The target is bacterial holo-[acyl-carrier-protein] synthase.

Target sequence: MITGSGIDIVEIKRLQQAIERWGDAFLKKVFTDKELAYSQGKRYPLQHLAARFAAKEAVFKAFGTNPKLNFKDIEISNDSYGRPYCSIKENMSPILLSMSHSHEYAVASAIIQEKKR

Starting binder sequence: GLVKVRVLNEENGPLSEEALEAIEEYIAREEGTDDASVEVVKPPEADFLVLVVANPKKPNRYDVYLFNLEEGEGVLLRIFSTREAAVDYAEMFL

This is the structural model for those sequences.
């Protein structure tokens, strides 16, 4: 049973402007070290960061009420097949995640399912 | 009128008069009005503020800015249709 869903779209230029203005202060407030390392190893790091930013927002929205999570509490990773997943400490509900981006926008969707016993 | 500024998480310290004035000037310029209301989230150990802005000329629109106090400048990051969503988003930076 689906208990929540969220979608978010990020304009990459706005994220770029924040990064240009604050650099590491912004990056380390929003992204974990693992997320930064993953994105910096890519041909287009900004697009990967924007996708992760959108994914964190999509997951946050999917809870339906304010879960009192900060950006770094929602860590976006990839499995051995390259599929995105999120990790939230002490969360037992399965979360399905999908992400995509173009040169101008990143989009993510999240579906939270009822936890199984 | 004057842009009204209020800090939502005062436990991370108040804003100085100079900071309030800088926010007022920036938002008045960016929103094109002196009648905007600004709610501020002050992330710990950060060199930026998160501003949630309500402009009475733009109903059902809440602009979220990141703001650099030292430069008196910022970036519009997101737009929301409700205050609650904008404040929730701003608090993700805590």
């Amino acid at each position: 049973m689906i208990t929540g869903s969220g979608i978010d779209i990020v304009e990459i230029k706005r994220l770029q402007q924040a990064i240009e203005r604050w650099g590491d202060a912004f990056l380390k407030k929003v992204f974990t070290d693992k997320e930064l390392a993953y994105s910096q190893g890519k041909r287009y790091p900004l697009q990967h960061l924007a996708a992760r930013f959108a994914a964190k927002e999509a997951v946050f929205k999917a809870f339906g009420t304010n879960p009192k999570l900060n950006f770094k509490d929602i860590e976006i990773s990839n499995d051995s097949y390259g599929r995105p997943y999120c990790s939230i400490k002490e969360n037992m509900s399965p979360i399905l995640l999908s992400m995509s981006h173009s040169h101008e926008y990143a989009v993510a969707s999240a579906i939270i399912q009822e936890k199984k016993r | 009128g004057l842009v009204k500024v209020r800090v939502l998480n005062e436990e991370n310290g108040p804003l100085s008069e100079e900071a309030l004035e800088a926010i007022e000037e920036y938002i008045a310029r960016e929103e094109g009005t002196d009648d905007a209301s600004v709610e501020v989230v002050k992330p710990p150990e950060a060199d930026f503020l998160v501003l949630v802005v309500a402009n009475p000329k733009k109903p059902n629109r809440y602009d979220v800015y990141l703001f650099n106090l030292e430069e008196g400048e910022g970036v519009l990051l997101r737009i929301f249709s409700t205050r609650e969503a904008a404040v929730d988003y701003a608090e993700m930076f805590l």

All structures and effects on binding described here are computed predictions, not measurements.

## Position 73, E to L

Changing E to L at position 73 of the binder leaves predicted binding about the same. This strand residue only grazes target R21, whether it is charged or hydrophobic, so it seems to contribute little. The starting design is retained.

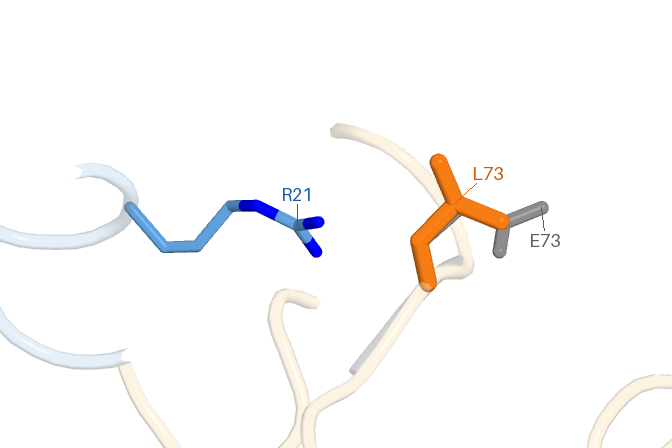
E to L at position 73 beside target R21, with the old side chain in gray, the new one in orange and the target in blue. The close-ups each come from a single predicted structure, whose polar contacts are dashed; the text follows the consensus of the predictions, so the two can differ.

## Positions 67 and 92

With F to L at position 67 and M to Y at position 92, the mutant is predicted to bind far more weakly, and neither mutation is kept. Position 67 remains marginal to target W22. Y92 preserves methionine's contacts with target F60 and F71, but binder D88 comes off F60 and binder E91 loses its salt bridge to target K68. The bulkier ring may disturb its helix neighbors, although the two mutations cannot be separated.

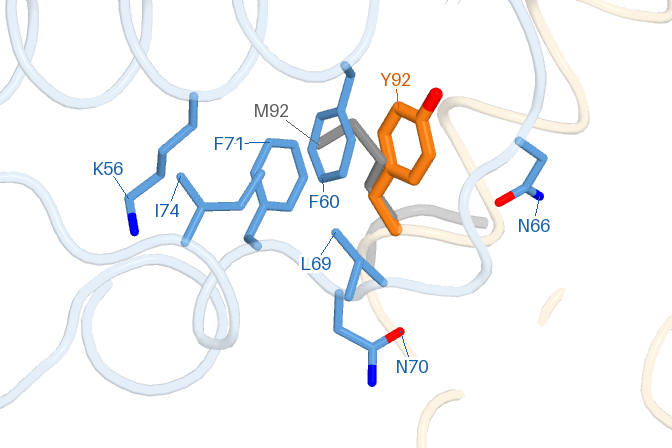
M to Y at position 92, with target residues including F60, N66 and F71.

## Position 48, F to N

F to N at position 48 makes no appreciable difference to predicted binding, so F stays. In this binder loop, phenylalanine lies against target W22, F26 and K29, while asparagine reaches only W22. Other contacts are lost too, but new ones may compensate, including a salt bridge from binder E45 to target K29.

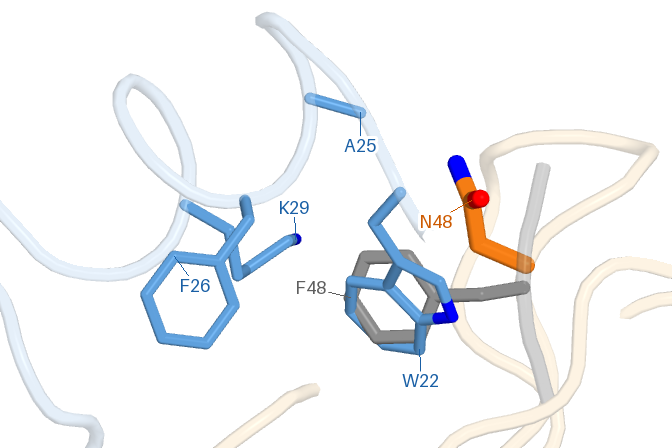
F to N at position 48, with target W22, A25, F26 and K29.

## Positions 91 and 92

A mutant combining E to L at position 91 and M to L at position 92 is predicted to bind more weakly and is dropped. L92 retains the contacts with target F60 and F71 and adds N70. L91, however, cannot form the salt bridge to target K68, and binder D88 parts from target N66. These polar losses are a plausible cause, though neither mutation is tested alone.

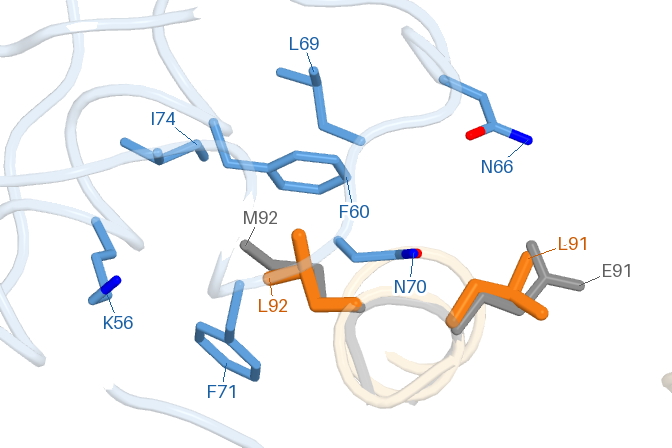
E to L at position 91 and M to L at position 92, with target residues including F60, N70 and F71.

## Position 71, E to Y

After E to Y at position 71, the design is predicted to bind more weakly, so the mutation is set aside. The loop glutamate pairs with target R21, whereas tyrosine finds no lasting partner. A new hydrogen bond from the backbone of binder G74 to R21 apparently does not make up for the charge pair.

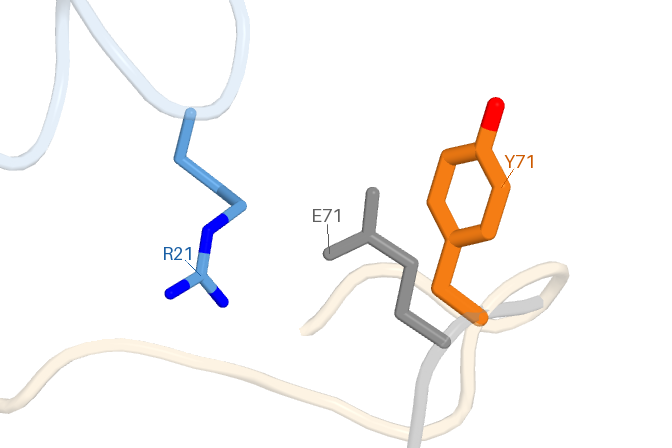
E to Y at position 71, with target R21.

## Position 91, E to K

The charge reversal E to K at position 91 gives a mutant that is predicted to bind more weakly. The salt bridge to target K68 disappears, as expected between two lysines, and binder D88 again loses target N66. The same losses accompany leucine here, suggesting that glutamate helps seat this helix against the target loop. The starting design remains the best design so far.

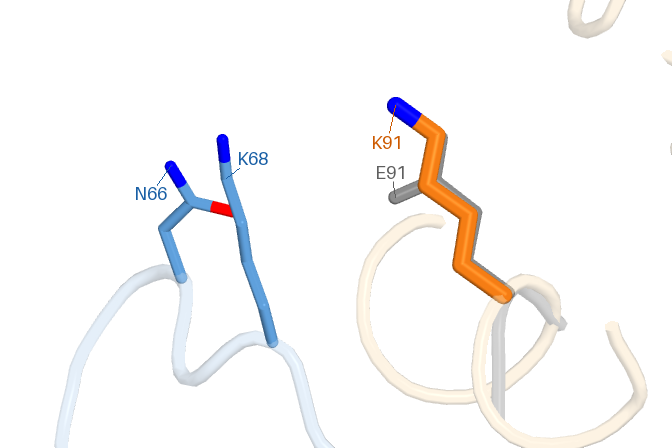
E to K at position 91, with target N66 and K68.

## Position 88, D to E

With D to E at position 88, the binder is predicted to bind more weakly, and D is retained. Glutamate still rests against target F60 and N66, but the hydrogen bond to N66 is gone, as is the bridge between binder E91 and target K68. Since the charge is unchanged, the extra length probably alters the local fit.

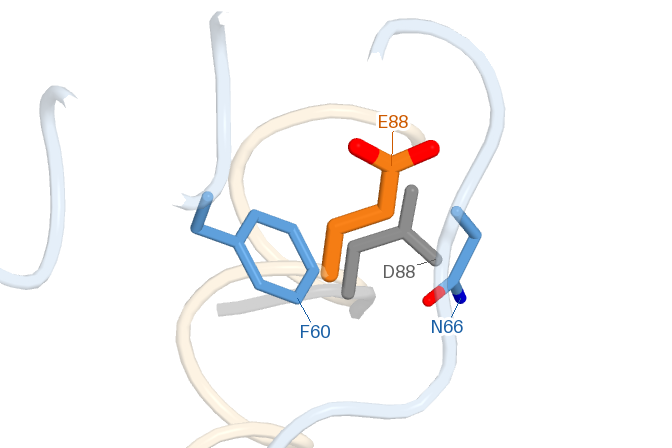
D to E at position 88, with target F60 and N66.

## Position 78, R to K

The mutant with R to K at position 78 is predicted to bind more tightly and becomes the best design so far. Both side chains form salt bridges with target D8 and E57, close to the like charge of target K61. Lysine also packs against E57 and donates a hydrogen bond to the backbone of target I9. Its compact amino group may fit this acidic site better than arginine's broad guanidinium.

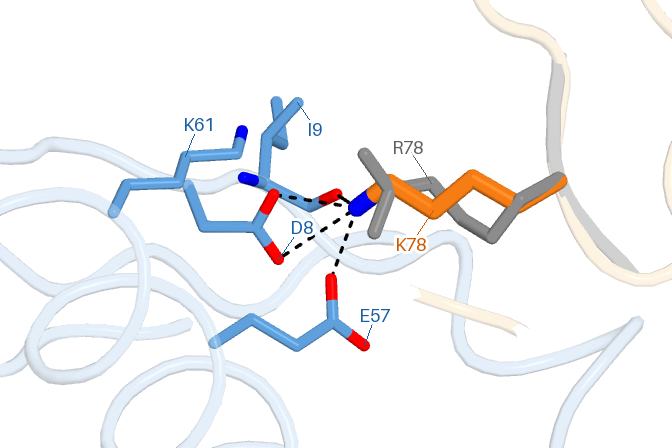
R to K at position 78, with target D8, I9, E57 and K61.

## Position 88, D to T

Adding D to T at position 88 to the K78 design yields a mutant predicted to bind more weakly, which is not kept. Like glutamate, threonine touches target F60 and N66 without the hydrogen bond, and the bridge from binder E91 to target K68 breaks. Binder L77 also loses target R14, so the cost may be spread beyond the mutated site.

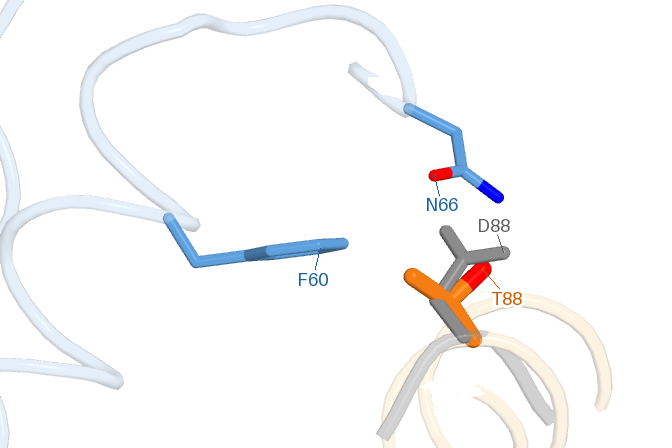
D to T at position 88, with target F60 and N66.

## Position 68, N to D

With N to D at position 68, the design is predicted to bind more tightly, and D68 joins K78 in the best design so far. Aspartate keeps this strand's contact with target W22 and adds packing and a salt bridge with target R21, which gives up its pairing with binder E71. Binder D47 also gains contact with target A25. A charge on a side chain of nearly unchanged shape seems to give R21 a better-placed partner.

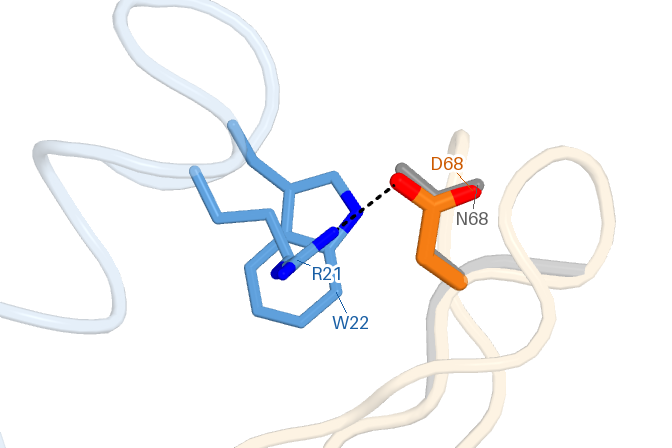
N to D at position 68, with target R21 and W22.

## Positions 47 and 48

Together, D to S at position 47 and F to L at position 48 produce a mutant predicted to bind more weakly, and both are discarded. S47 loses aspartate's contacts with target W22 and A25, while L48 keeps W22 but not target F26 or K29. Asparagine at 48 shed the same packing without penalty in the starting design, so position 47 may matter here, but the pair does not isolate it.

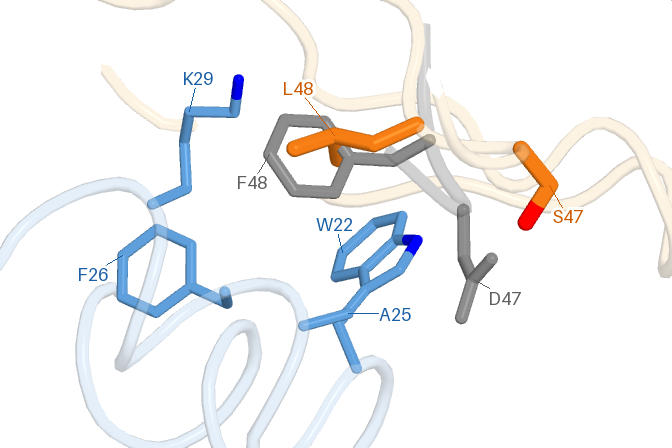
D to S at position 47 and F to L at position 48, with target W22, A25, F26 and K29.

## Position 68, D to E

Carrying D to E at position 68, the binder is predicted to bind more weakly, so D68 stays. Glutamate maintains the salt bridge to target R21 and the contact with target W22, but no longer packs against R21, and binder L77 loses target R14. Charge alone appears insufficient, with the shorter acid fitting more snugly.

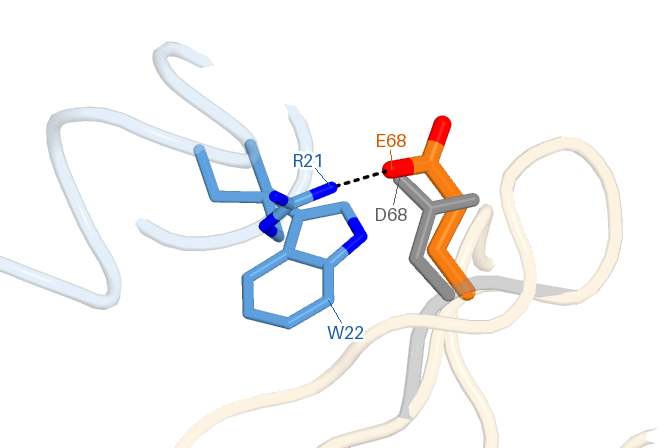
D to E at position 68, with target R21 and W22.

## Positions 80 and 89

The mutant with F to K at position 80 and Y to F at position 89 is predicted to bind more tightly, and both mutations enter the best design so far. Where F80 had no stable contact, K80 forms a salt bridge with target E57, despite nearby target K61. F89 keeps tyrosine's packing against target E57 and F71 and also reaches F53. The added charge pair, the more hydrophobic ring or both could be responsible.

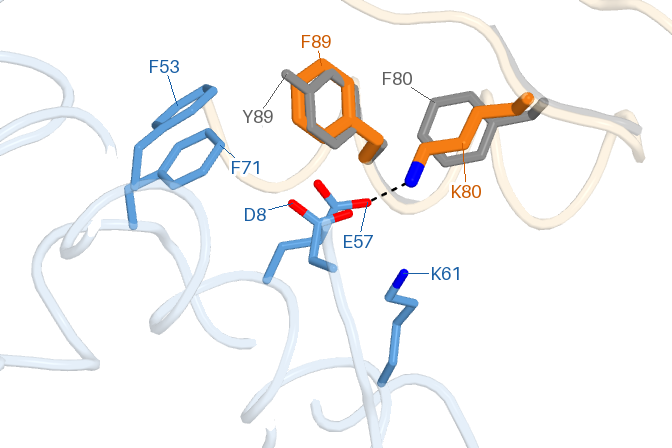
F to K at position 80 and Y to F at position 89, with target D8, F53, E57, K61 and F71.

## Position 94, L to Q

Predicted binding is essentially unchanged by L to Q at position 94, which is not adopted. Leucine at the binder's C terminus only brushes target K29 and N70. Glutamine gains a backbone hydrogen bond to N70, perhaps worth little at a chain end where water can compete.

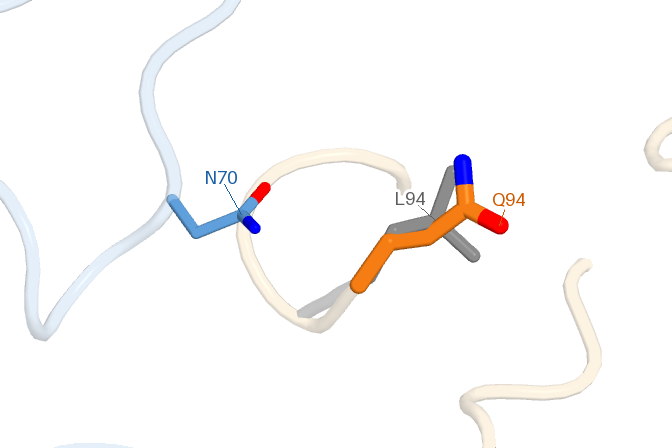
L to Q at position 94, with target N70.

## Position 77, L to E

With L to E at position 77, the design is predicted to bind far more weakly, and L is kept. Leucine packs against target F53, whereas glutamate lies against target R14. Three hydrogen bonds involving backbone also vanish: binder L76 to target R14, binder K78 to target I9 and binder F93 to target K29. A charge is probably unwelcome at this hydrophobic spot and unsettles the surrounding interface.

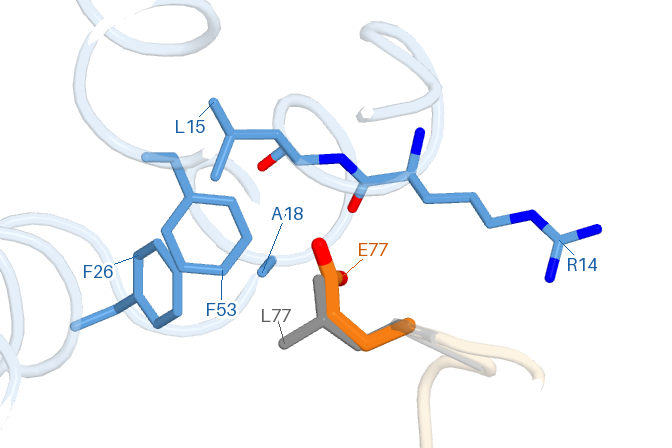
L to E at position 77, with target R14, L15, A18, F26 and F53.

## Position 88, D to Q

D to Q at position 88 is predicted to leave binding much as it was, so D remains. Glutamine contacts target F60 and N66 without aspartate's hydrogen bond, so losing that bond cannot alone explain the glutamate and threonine results. Those mutants also broke the bridge from binder E91 to target K68, which the best design so far already lacks.

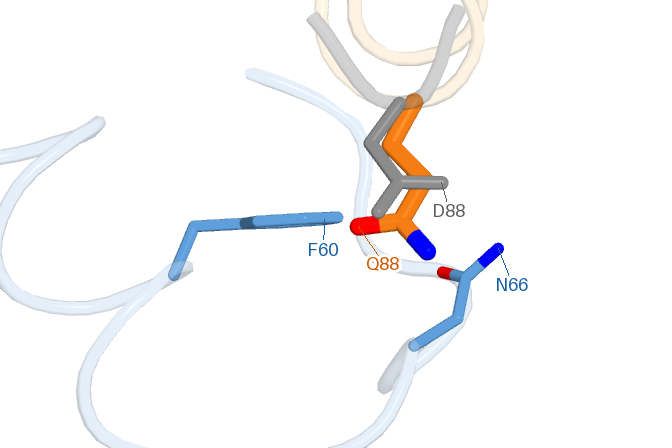
D to Q at position 88, with target F60 and N66.

## Position 48, F to D

The mutant with F to D at position 48 is predicted to bind far more weakly and is rejected. Aspartate touches target W22 but loses F26 and K29, and binder P44 and D47 lose their backbone hydrogen bonds to the target. New polar contacts from binder E91 do not rescue it. Since similarly sized asparagine was tolerated in the starting design, the likely problem is negative charge beside an aromatic patch and next to binder D47.

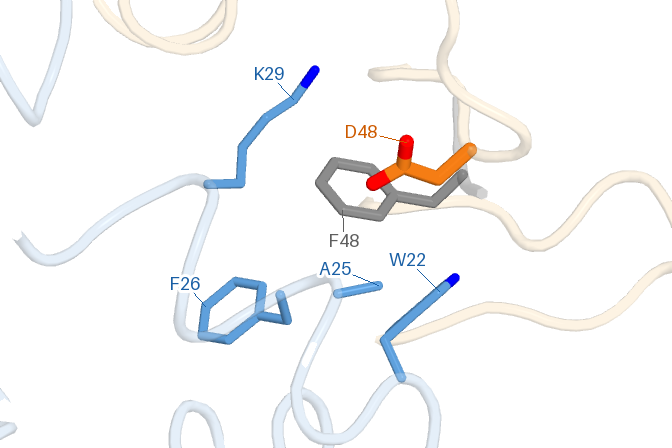
F to D at position 48, with target W22, A25, F26 and K29.

## Positions 67 and 77

Combining F to M at position 67 with L to Y at position 77 gives a mutant predicted to bind far more weakly, and neither is carried forward. Position 67 still only skims target W22. Y77 touches target R14, L15, A18 and F26 as well as F53, but binder V75 loses target Q17 and binder F93 loses its hydrogen bond to target K29. Tyrosine may crowd the site, or F67, replaced in both double mutants with large predicted losses, may support the binder's fold.

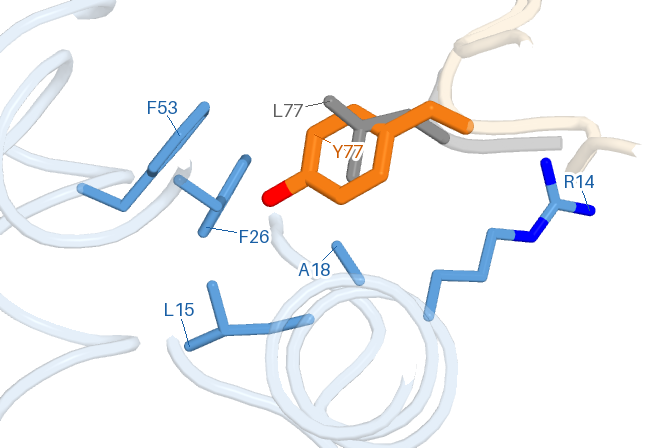
L to Y at position 77, with target R14, L15, A18, F26 and F53.

## The best design and what the target favors

The best design overall carries R to K at position 78, N to D at position 68, F to K at position 80 and Y to F at position 89. It is predicted to bind far more tightly than the start, with a confidently modelled interface.

Final binder sequence: GLVKVRVLNEENGPLSEEALEAIEEYIAREEGTDDASVEVVKPPEADFLVLVVANPKKPNRYDVYLFDLEEGEGVLLKIKSTREAAVDFAEMFL

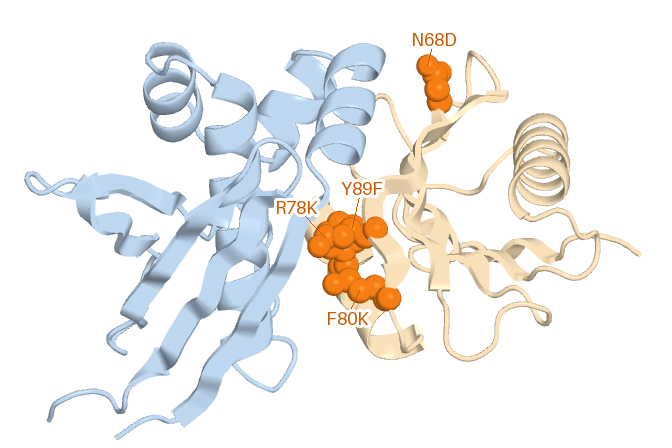
The whole final complex, with the target in pale blue, the binder in pale orange and side chains that differ from the start as orange spheres.

The predictions favor hydrophobic cover for the target's aromatic residues. Binder F48 and L66 meet target W22 and F26, binder L77 and F89 meet target F53, and binder F89, M92 and F93 gather around target F71, with M92 also on target F60.

Around this core, they favor complementary charges of suitable size: aspartate over asparagine or glutamate at 68 for target R21, and lysine over arginine at 78 for target D8 and E57. Lysine at 80, also facing E57, is favored together with phenylalanine at 89. Position 88 accepts aspartate or glutamine against target F60 and N66, and the glutamates at 71 and 91 fare better than their replacements in the starting design.

The predictions argue most strongly against an acid at 48 or 77. They also disfavor glutamate or threonine at 88, and tyrosine at 77 or 92 when F67 is replaced alongside it. Touching more target residues does not by itself improve predicted binding, particularly when neighboring contacts are lost in exchange.